# Designing a nanobody against an NADPH-dependent FMN reductase-like protein

The target is an NADPH-dependent FMN reductase-like domain-containing protein from Alphaproteobacteria.

Target sequence: MLKLNVITVSTRPTRIGPVIANWFVEYASNEFKDIFDVKNIDLLDFNLPVFNEPKHPRFGEYVNEETKVWSKCVDSADAYVFVTPEYNYGPPPSFVNALTYLASEWHYKPASFVSYGGVSGGLRGVQMEKLLLTTFRVVPIFEAVPIPMVSEHINDGVFLPKEIHIQSAKNMIPELAKWANALKVMRIKE

Starting nanobody, numbered sequentially along the chain: QVQLVESGGGLVQAGGSLRLSCAASGRTDKIFAMGWFRQAQGKEREFVATIYLNVDYTYYTNSVKGRFTISRDDATNTVYLQMNSLKPEDTAIYYCAAPAKGSTGSSRSEERYGYWGQGTQVTVSS

The predicted pose of the binder on its target:
Amino acid sequence: MLKLNVITVSTRPTRIGPVIANWFVEYASNEFKDIFDVKNIDLLDFNLPVFNEPKHPRFGEYVNEETKVWSKCVDSADAYVFVTPEYNYGPPPSFVNALTYLASEWHYKPASFVSYGGVSGGLRGVQMEKLLLTTFRVVPIFEAVPIPMVSEHINDGVFLPKEIHIQSAKNMIPELAKWANALKVMRIKE
Amino acid sequence: QVQLVESGGGLVQAGGSLRLSCAASGRTDKIFAMGWFRQAQGKEREFVATIYLNVDYTYYTNSVKGRFTISRDDATNTVYLQMNSLKPEDTAIYYCAAPAKGSTGSSRSEERYGYWGQGTQVTVSS
Repeated sequence: MLKLNVITVSTRPTRIGPVIANWFVEYASNEFKDIFDVKNIDLLDFNLPVFNEPKHPRFGEYVNEETKVWSKCVDSADAYVFVTPEYNYGPPPSFVNALTYLASEWHYKPASFVSYGGVSGGLRGVQMEKLLLTTFRVVPIFEAVPIPMVSEHINDGVFLPKEIHIQSAKNMIPELAKWANALKVMRIKE
Repeated sequence: QVQLVESGGGLVQAGGSLRLSCAASGRTDKIFAMGWFRQAQGKEREFVATIYLNVDYTYYTNSVKGRFTISRDDATNTVYLQMNSLKPEDTAIYYCAAPAKGSTGSSRSEERYGYWGQGTQVTVSS
């Protein structure tokens, strides 16, 4: 069974990322339980300061416990779904920071996005996130779940999906698994 | 609204063992890690061990490595501290703790933790 980390990347106090992630994790866990063991990962829980490791991550020689916990979390996954807003048309700073901390843990794993925002649905930020991910040998796939006008779909702290959101997730998750199986063969186990 | 309750403390001779338990209740869906701290009489409370619940990762203060093991039971929301080869200097009140969402600081630091149990006494006689 493949391991899927659904990662909420926003960390600001009034964020809505966890609300969106809760829906996607529940949907994926209920509808695709035979394909993925789905983990709900909140980047805020890892309390990563601005990158502060003394050695380049390529060496895998981390000194901080926070880094080691994050390393274990990322390394254990076969695939990622980033639950992400866009800030100033780009990624949240926390996303960039979390990527920067590690190296080989990311390699040869596919990723997709559940993005959200106003008119853009967070898609401008996603394009920059895809660019960054390729430098870590992550494969961003075509299928994704954009959520434009996200505030219209939140009632009392619960995300209420429309058919378009559900269909996008239904299309994405099987493709993510297909890529995860293919890329798993490419990983060098040390 | 997380409640933590320790149990399993007591008196033991040097070289002996005890197992501490920490049961979590309330909003346990918000707990992503649990840890143990201890406070000897007249000393500051110090970090002992932490386990991350959604990442199978544990770590310990140096003085207990190889002697203490932190573990969990997912079915009961309970974390255990197995203390072997106990020494008189392990005598302390042991506290279970969990980080608050959004807290900052090192996982070895008290300020990271927003939820605390009442403590359980461990006394190791020579």

All structures here are computed, and each effect on binding is a prediction drawn from a model's scoring of the interface, not a measurement.

## The binding loops

Problem: What happens when the binder's Asn54 goes to Ile in CDR2 and Thr104 to Ser in CDR3? Asn54 grazes target Asn40, Ile41 and Asp45, while Thr104 brushes target Asn47.

Solution: The variant scores above the starting design and becomes the parent for subsequent mutations. Ile54 packs against target Ile41, while Ser104 still only brushes Asn47. The new hydrophobic pairing plausibly outweighs contacts lost by binder Val55 and Tyr57, though neither mutation is tested alone.

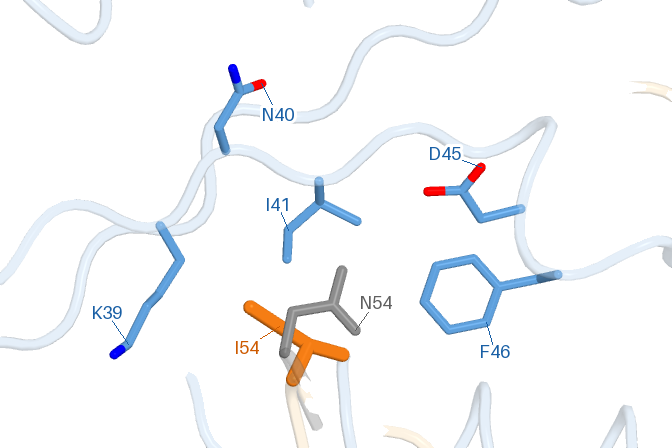
Asn54 to Ile near target Ile41 and Phe46, with the old side chain gray, the new one orange and target residues blue. These views use one predicted model apiece and draw its polar contacts as dashes; the text follows the consensus of the predictions, so the two can differ.

Problem: Tyr52 rests against target Val69, and Ser103 skims target Asn47. How do Tyr52 to Asp and Ser103 to Trp fare?

Solution: They score far below the parent, and the model cannot place the binder reliably. A charge beside nonpolar Val69 could be responsible, as could the bulk of tryptophan.

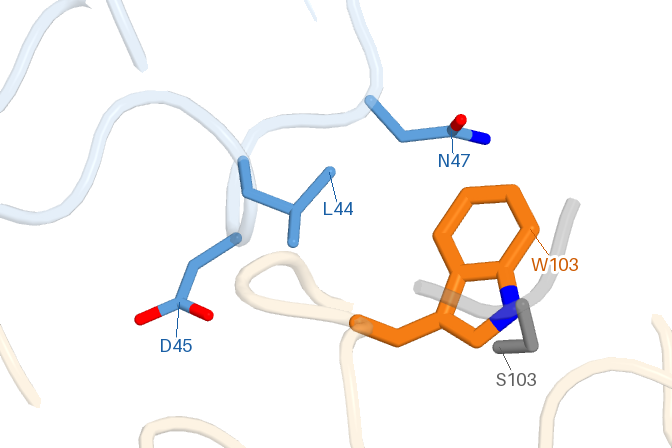
Ser103 to Trp, laid onto the parent's pose, near target Leu44, Asp45 and Asn47.

Problem: Val55 lies against target Lys72 and Cys73, and Arg112 hydrogen-bonds to the backbone of target Asp45. What about Val55 to Phe with Arg112 to Lys?

Solution: This variant scores below the parent. Phe55 keeps the packing but loses a backbone hydrogen bond to Lys72, and Lys112 moves to target Asn47 and Glu66. Binder Ile54 also leaves target Ile41, so the new contacts may not repay those given up.

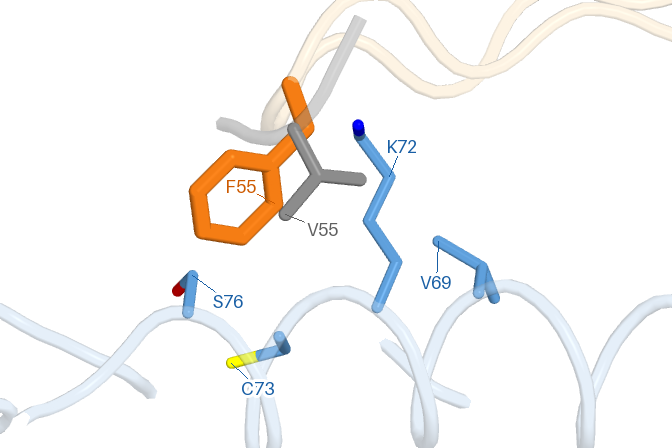
Val55 to Phe beside target Val69, Lys72 and Cys73.

Problem: Phe32, in CDR1, packs against target Asp45, whose backbone bonds to Arg112. What follows from Phe32 to Leu with Arg112 to Lys?

Solution: The score falls far below the parent's, with no dependable pose. Lys112 allowed a pose in the previous variant, so the trouble may lie in disturbing both partners of Asp45 at once.

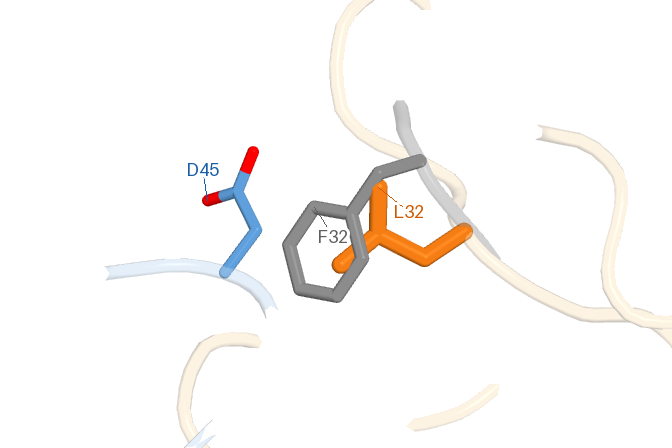
Phe32 to Leu beside target Asp45.

Problem: Val55 sits on target Lys72 and Cys73, and Gly102 lightly touches target Leu44. What do Val55 to Tyr and Gly102 to Trp do?

Solution: Together they score far below the parent, leaving the binder's placement uncertain. Either ring might crowd the interface, and replacing glycine also restricts how CDR3 can bend.

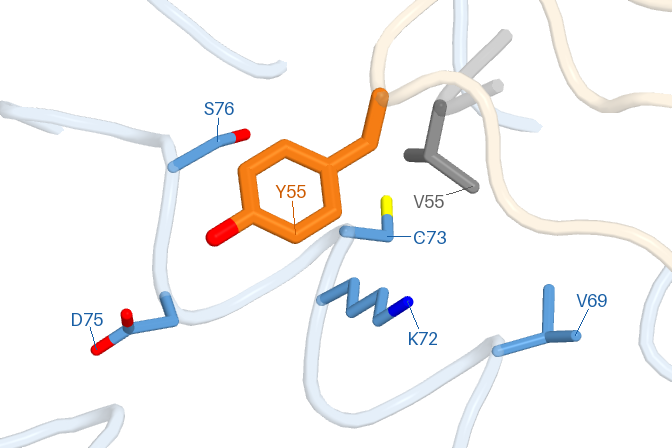
Val55 to Tyr near target Val69, Lys72, Cys73 and Ser76.

## The base of CDR3 and position 54

Problem: Neither Pro99 nor Ala100, at the base of CDR3, makes steady contact with the target. How does a variant with Pro99 to Ile and Ala100 to Leu compare?

Solution: It scores above the parent, and both mutations are carried forward. The new residues make no steady contact either, but binder Gly102 gains backbone hydrogen bonds to target Asp45 and Asn47, and Phe32 reaches target Val69. Meanwhile, binder Lys101 releases target Asp42 and Leu44. The benefit probably comes indirectly, through the loop's shape.

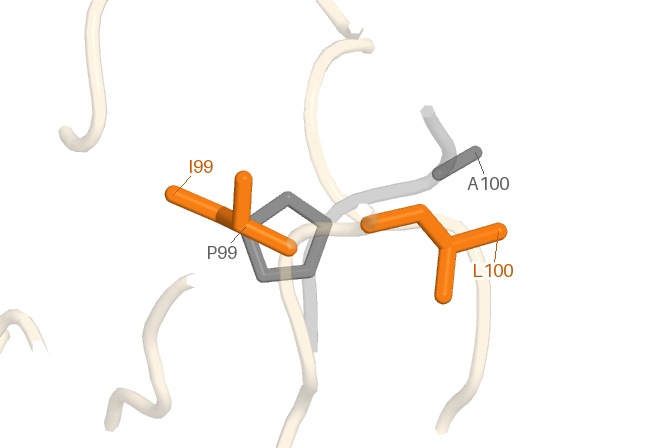
Pro99 to Ile and Ala100 to Leu, with the old binder laid onto the new pose and no target residue close enough to draw.

Problem: Ile54 now packs against target Ile41 and Phe46, and the backbone of Gly105 bonds to target Glu66. What comes of Ile54 to Lys and Gly105 to Asp?

Solution: The pair scores far below the parent and yields no trustworthy pose. Lysine would bring charge to a hydrophobic patch, and aspartate might repel Glu66.

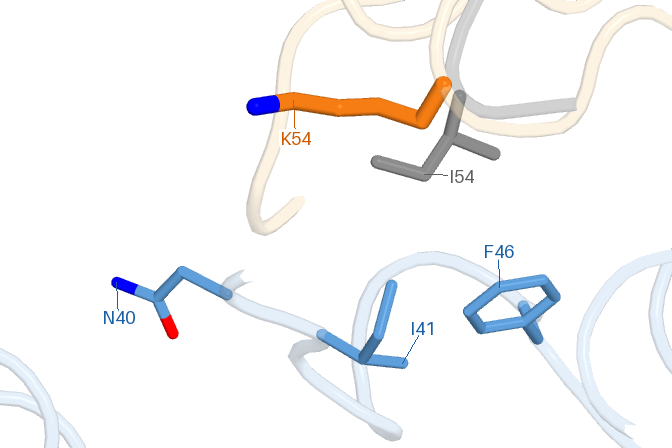
Ile54 to Lys beside target Asn40, Ile41 and Phe46.

Problem: Ile54 covers that same patch, while Ser107 hydrogen-bonds to target Glu65 through its backbone and side chain. What of Ile54 to Pro with Ser107 to His?

Solution: This scores far below the parent. His107 preserves the bonds to Glu65, but Pro54 loses target Ile41 and only grazes Phe46. The missing hydrophobic packing is the likelier cause.

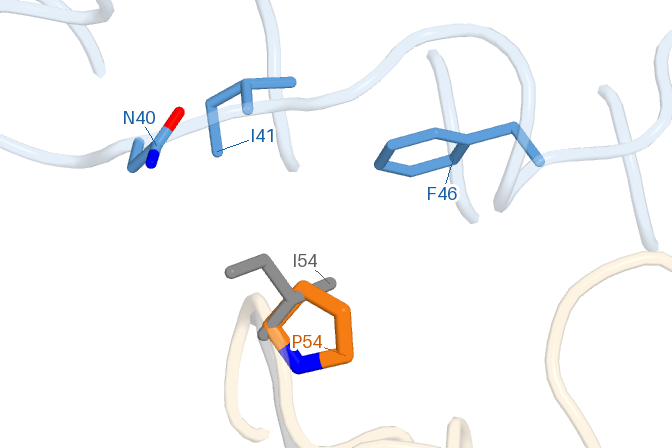
Ile54 to Pro beside target Asn40, Ile41 and Phe46.

## Along the target helix bearing Glu65

Problem: Ser106 and Ser107 both hydrogen-bond to target Glu65. How does the design respond to Ser106 to Ala and Ser107 to Thr?

Solution: It scores below the parent. Both positions let go of Glu65, and binder Phe32, Ile54 and Lys101 lose contacts too. The missing Ser106 hydroxyl or this wider loosening could account for the drop.

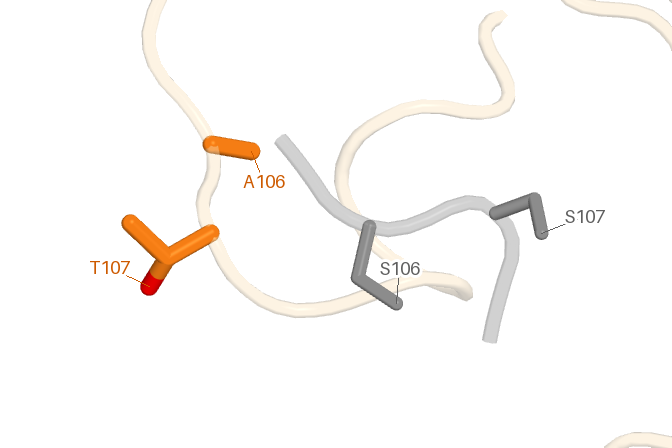
Ser106 to Ala and Ser107 to Thr, with the old binder laid onto the new pose and no target residue close enough to draw.

Problem: Val55 packs against target Lys72 and Cys73, and Tyr57 lies across target Lys68, Val69 and Lys72. Where do Val55 to Asn and Tyr57 to Arg land?

Solution: They score far below the parent, and no convincing pose emerges. Asparagine makes a nonpolar contact polar, while arginine would put positive charge beside the target's lysines. Either could unsettle CDR2.

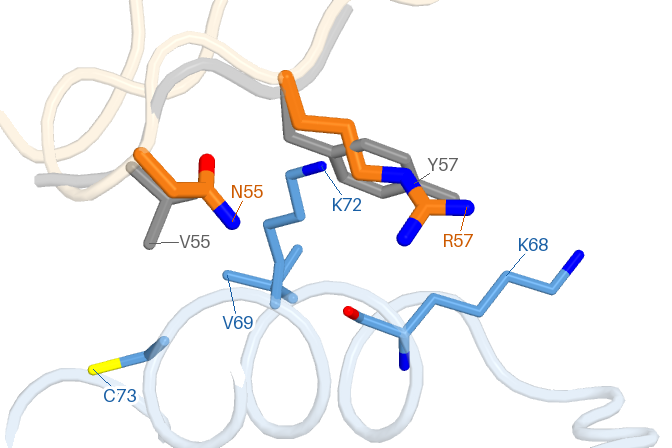
Val55 to Asn and Tyr57 to Arg, laid onto the parent's pose, near target Lys68, Val69, Lys72 and Cys73.

Problem: Tyr52 hydrogen-bonds to target Glu65 and packs against it and Val69, while Tyr59 also leans on Glu65. What results from Tyr52 to His with Tyr59 to Arg?

Solution: The variant scores far below the parent. Yet His52 retains the tyrosine's contacts, and Arg59 adds a salt bridge to Glu65. Binder Ile54 does slip off target Ile41, but the contacts hardly explain so large a drop.

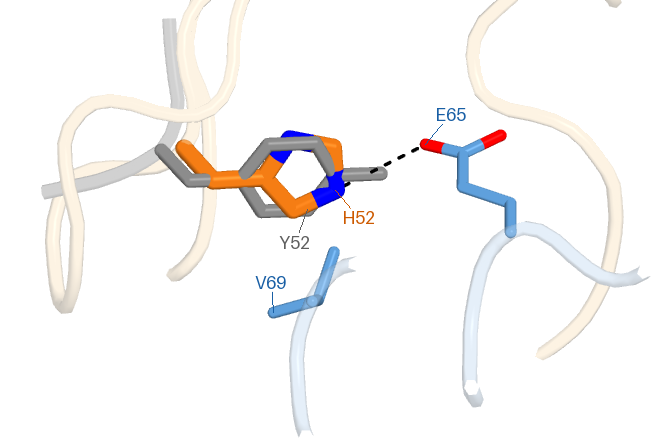
Tyr52 to His beside target Glu65 and Val69.

Problem: Phe32 spans target Asp45, Phe46 and Val69, and Ser107 bonds to target Glu65. What is the effect of Phe32 to Leu with Ser107 to His?

Solution: The result scores below the parent. His107 again holds Glu65, but Leu32 reaches only Asp45, and binder Tyr52 and Ile54 also lose contacts. Leucine seems too small to bridge the surface that the ring covers.

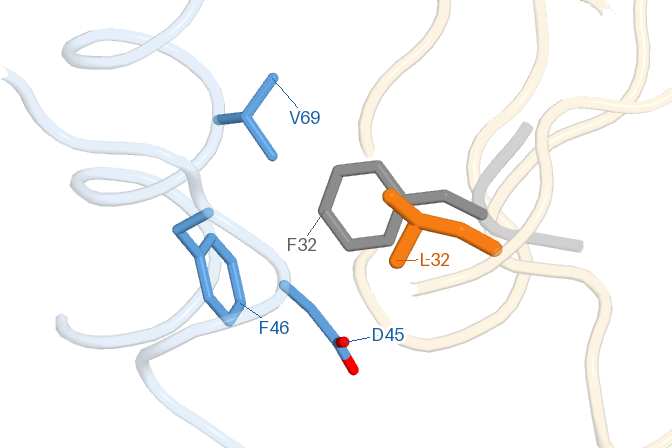
Phe32 to Leu near target Asp45, Phe46 and Val69.

Problem: Tyr52 contacts target Glu65 and Val69, and Tyr59 rests on Glu65. How about Tyr52 to Thr with Tyr59 to Arg?

Solution: These score far below the parent. Thr52 scarcely reaches Val69, and binder Phe32 loses target Phe46 and Val69. Arg59 again forms its salt bridge, which apparently cannot make up for removing the two aromatic rings.

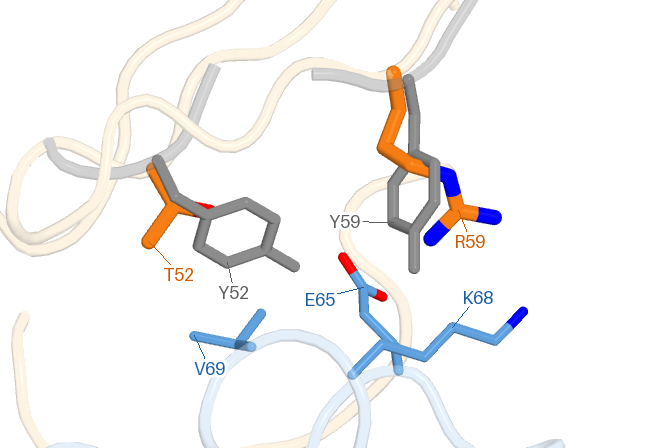
Tyr52 to Thr and Tyr59 to Arg near target Glu65, Lys68 and Val69.

## Between target Asp45 and Glu65

Problem: Lys101 packs against target Asp45 and forms a salt bridge with it, while Ser107 bonds to target Glu65. What happens with Lys101 to Ser and Ser107 to Thr?

Solution: This variant scores above the parent and takes its place. The pose shifts: Ser101 hydrogen-bonds to Asp45, and the backbones of binder Gly102 and Ser103 gain bonds to it too. Thr107 and Tyr52 leave Glu65, while Tyr57 bonds to it. Since Thr107 also appears in a variant that scores below the same parent, Ser101 is the likelier contributor, perhaps by letting the loop settle closer.

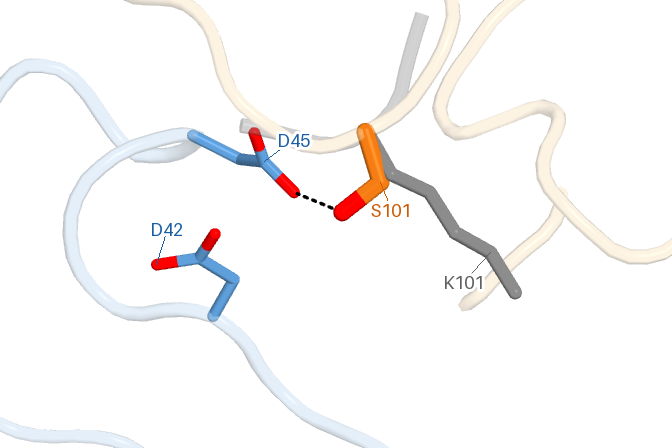
Lys101 to Ser near target Asp42 and Asp45, with the old binder laid onto the new pose.

Problem: Tyr59 packs against target Glu65, and the backbone of Gly105 bonds to target Asn47. How do Tyr59 to Gly and Gly105 to Lys compare?

Solution: Their score is far below the parent's. Gly59 makes no lasting contact, Lys105 only skims Asn47, and binder Arg108 switches from target Glu66 to Glu65. Both the lost ring and the lost backbone bond are plausible costs.

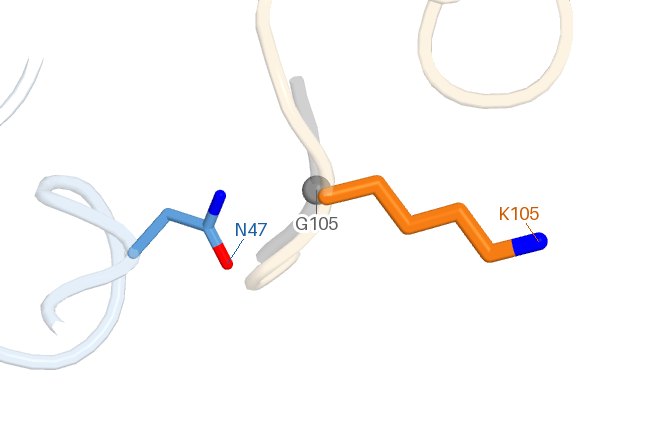
Gly105 to Lys beside target Asn47.

Problem: In CDR1, Lys30 brushes target Asn22, and Phe32 packs against target Asp45 and Phe46. What follows from Lys30 to Met and Phe32 to Glu?

Solution: The design scores far below the parent, without a reliable pose. Glu32 is the stronger suspect, because it would replace a packed ring with negative charge beside Asp45.

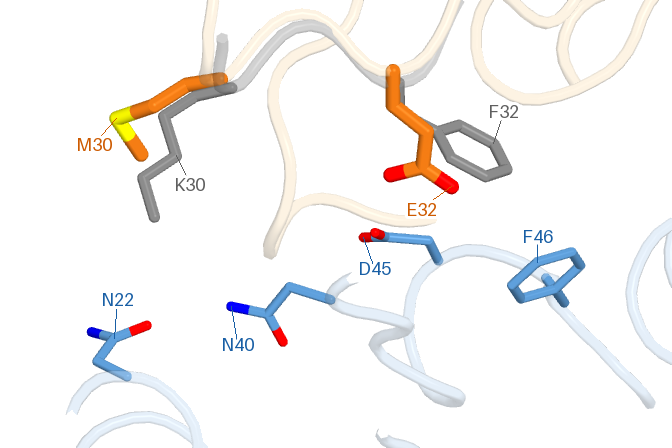
Lys30 to Met and Phe32 to Glu, laid onto the parent's pose, near target Asn22, Asp45 and Phe46.

Problem: Tyr57 bonds to target Glu65 and lies across Lys68, Val69 and Lys72, while Ser101 bonds to target Asp45. What do Tyr57 to Lys and Ser101 to Gly bring?

Solution: They score far below the parent. Lys57 keeps the packing and forms a salt bridge with Glu65, but Gly101 hardly touches Asp45. The lost serine hydroxyl may matter, as may the positive charge near the target's lysines.

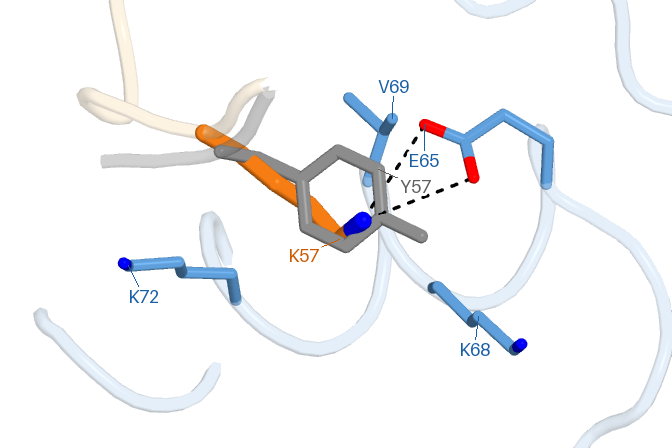
Tyr57 to Lys among target Glu65, Lys68, Val69 and Lys72.

Problem: Phe32 rests on target Asp45 and Phe46, and Tyr59 on target Glu65. Where does Phe32 to Met with Tyr59 to Phe stand?

Solution: It scores far below the parent. Phe59 still packs against Glu65, but Met32 loses Phe46, and binder Ser104 loses its bond to the backbone of target Leu44. As with leucine, the missing ring at position 32 is a likely cause, though the Tyr59 hydroxyl may also count.

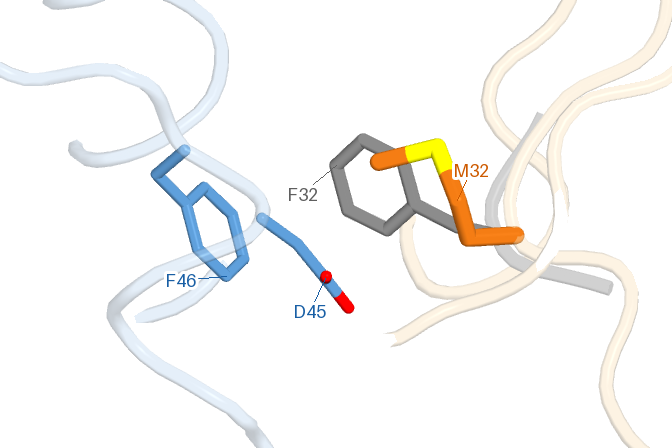
Phe32 to Met beside target Asp45 and Phe46.

## The whole interface

The best design carries Asn54 to Ile, Pro99 to Ile, Ala100 to Leu, Lys101 to Ser, Thr104 to Ser and Ser107 to Thr. It scores far above the starting design, with a confidently predicted interface.

Final sequence: QVQLVESGGGLVQAGGSLRLSCAASGRTDKIFAMGWFRQAQGKEREFVATIYLIVDYTYYTNSVKGRFTISRDDATNTVYLQMNSLKPEDTAIYYCAAILSGSSGSTRSEERYGYWGQGTQVTVSS

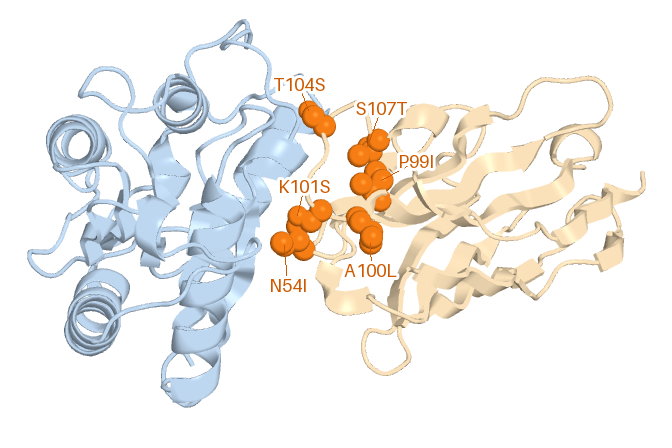
The final complex, with the target pale blue, the binder pale orange and side chains that differ from the start shown as orange spheres.

The predictions favor hydrophobic and aromatic packing from CDR1 and CDR2: Phe32 on target Asp45 and Phe46, Ile54 on target Ile41, and compact Val55 on target Lys72 and Cys73. Binder Tyr52, Tyr57 and Tyr59 cover the target helix around Glu65 and Val69.

In CDR3, they favor small residues from Ser101 to Gly105, whose hydroxyls and backbone hydrogen-bond to target Leu44, Asp45 and Asn47. Hydrophobic Ile99 and Leu100 may shape this stretch. Binder Arg108 pairs with target Glu66, and Arg112 holds the backbone of target Asp45.

Because mutations come in pairs, each preference remains an inference. Still, the predictions argue against bulky or charged replacements for the CDR3 glycines, charge at positions 32 and 54, and trading a CDR2 tyrosine for a salt bridge to target Glu65.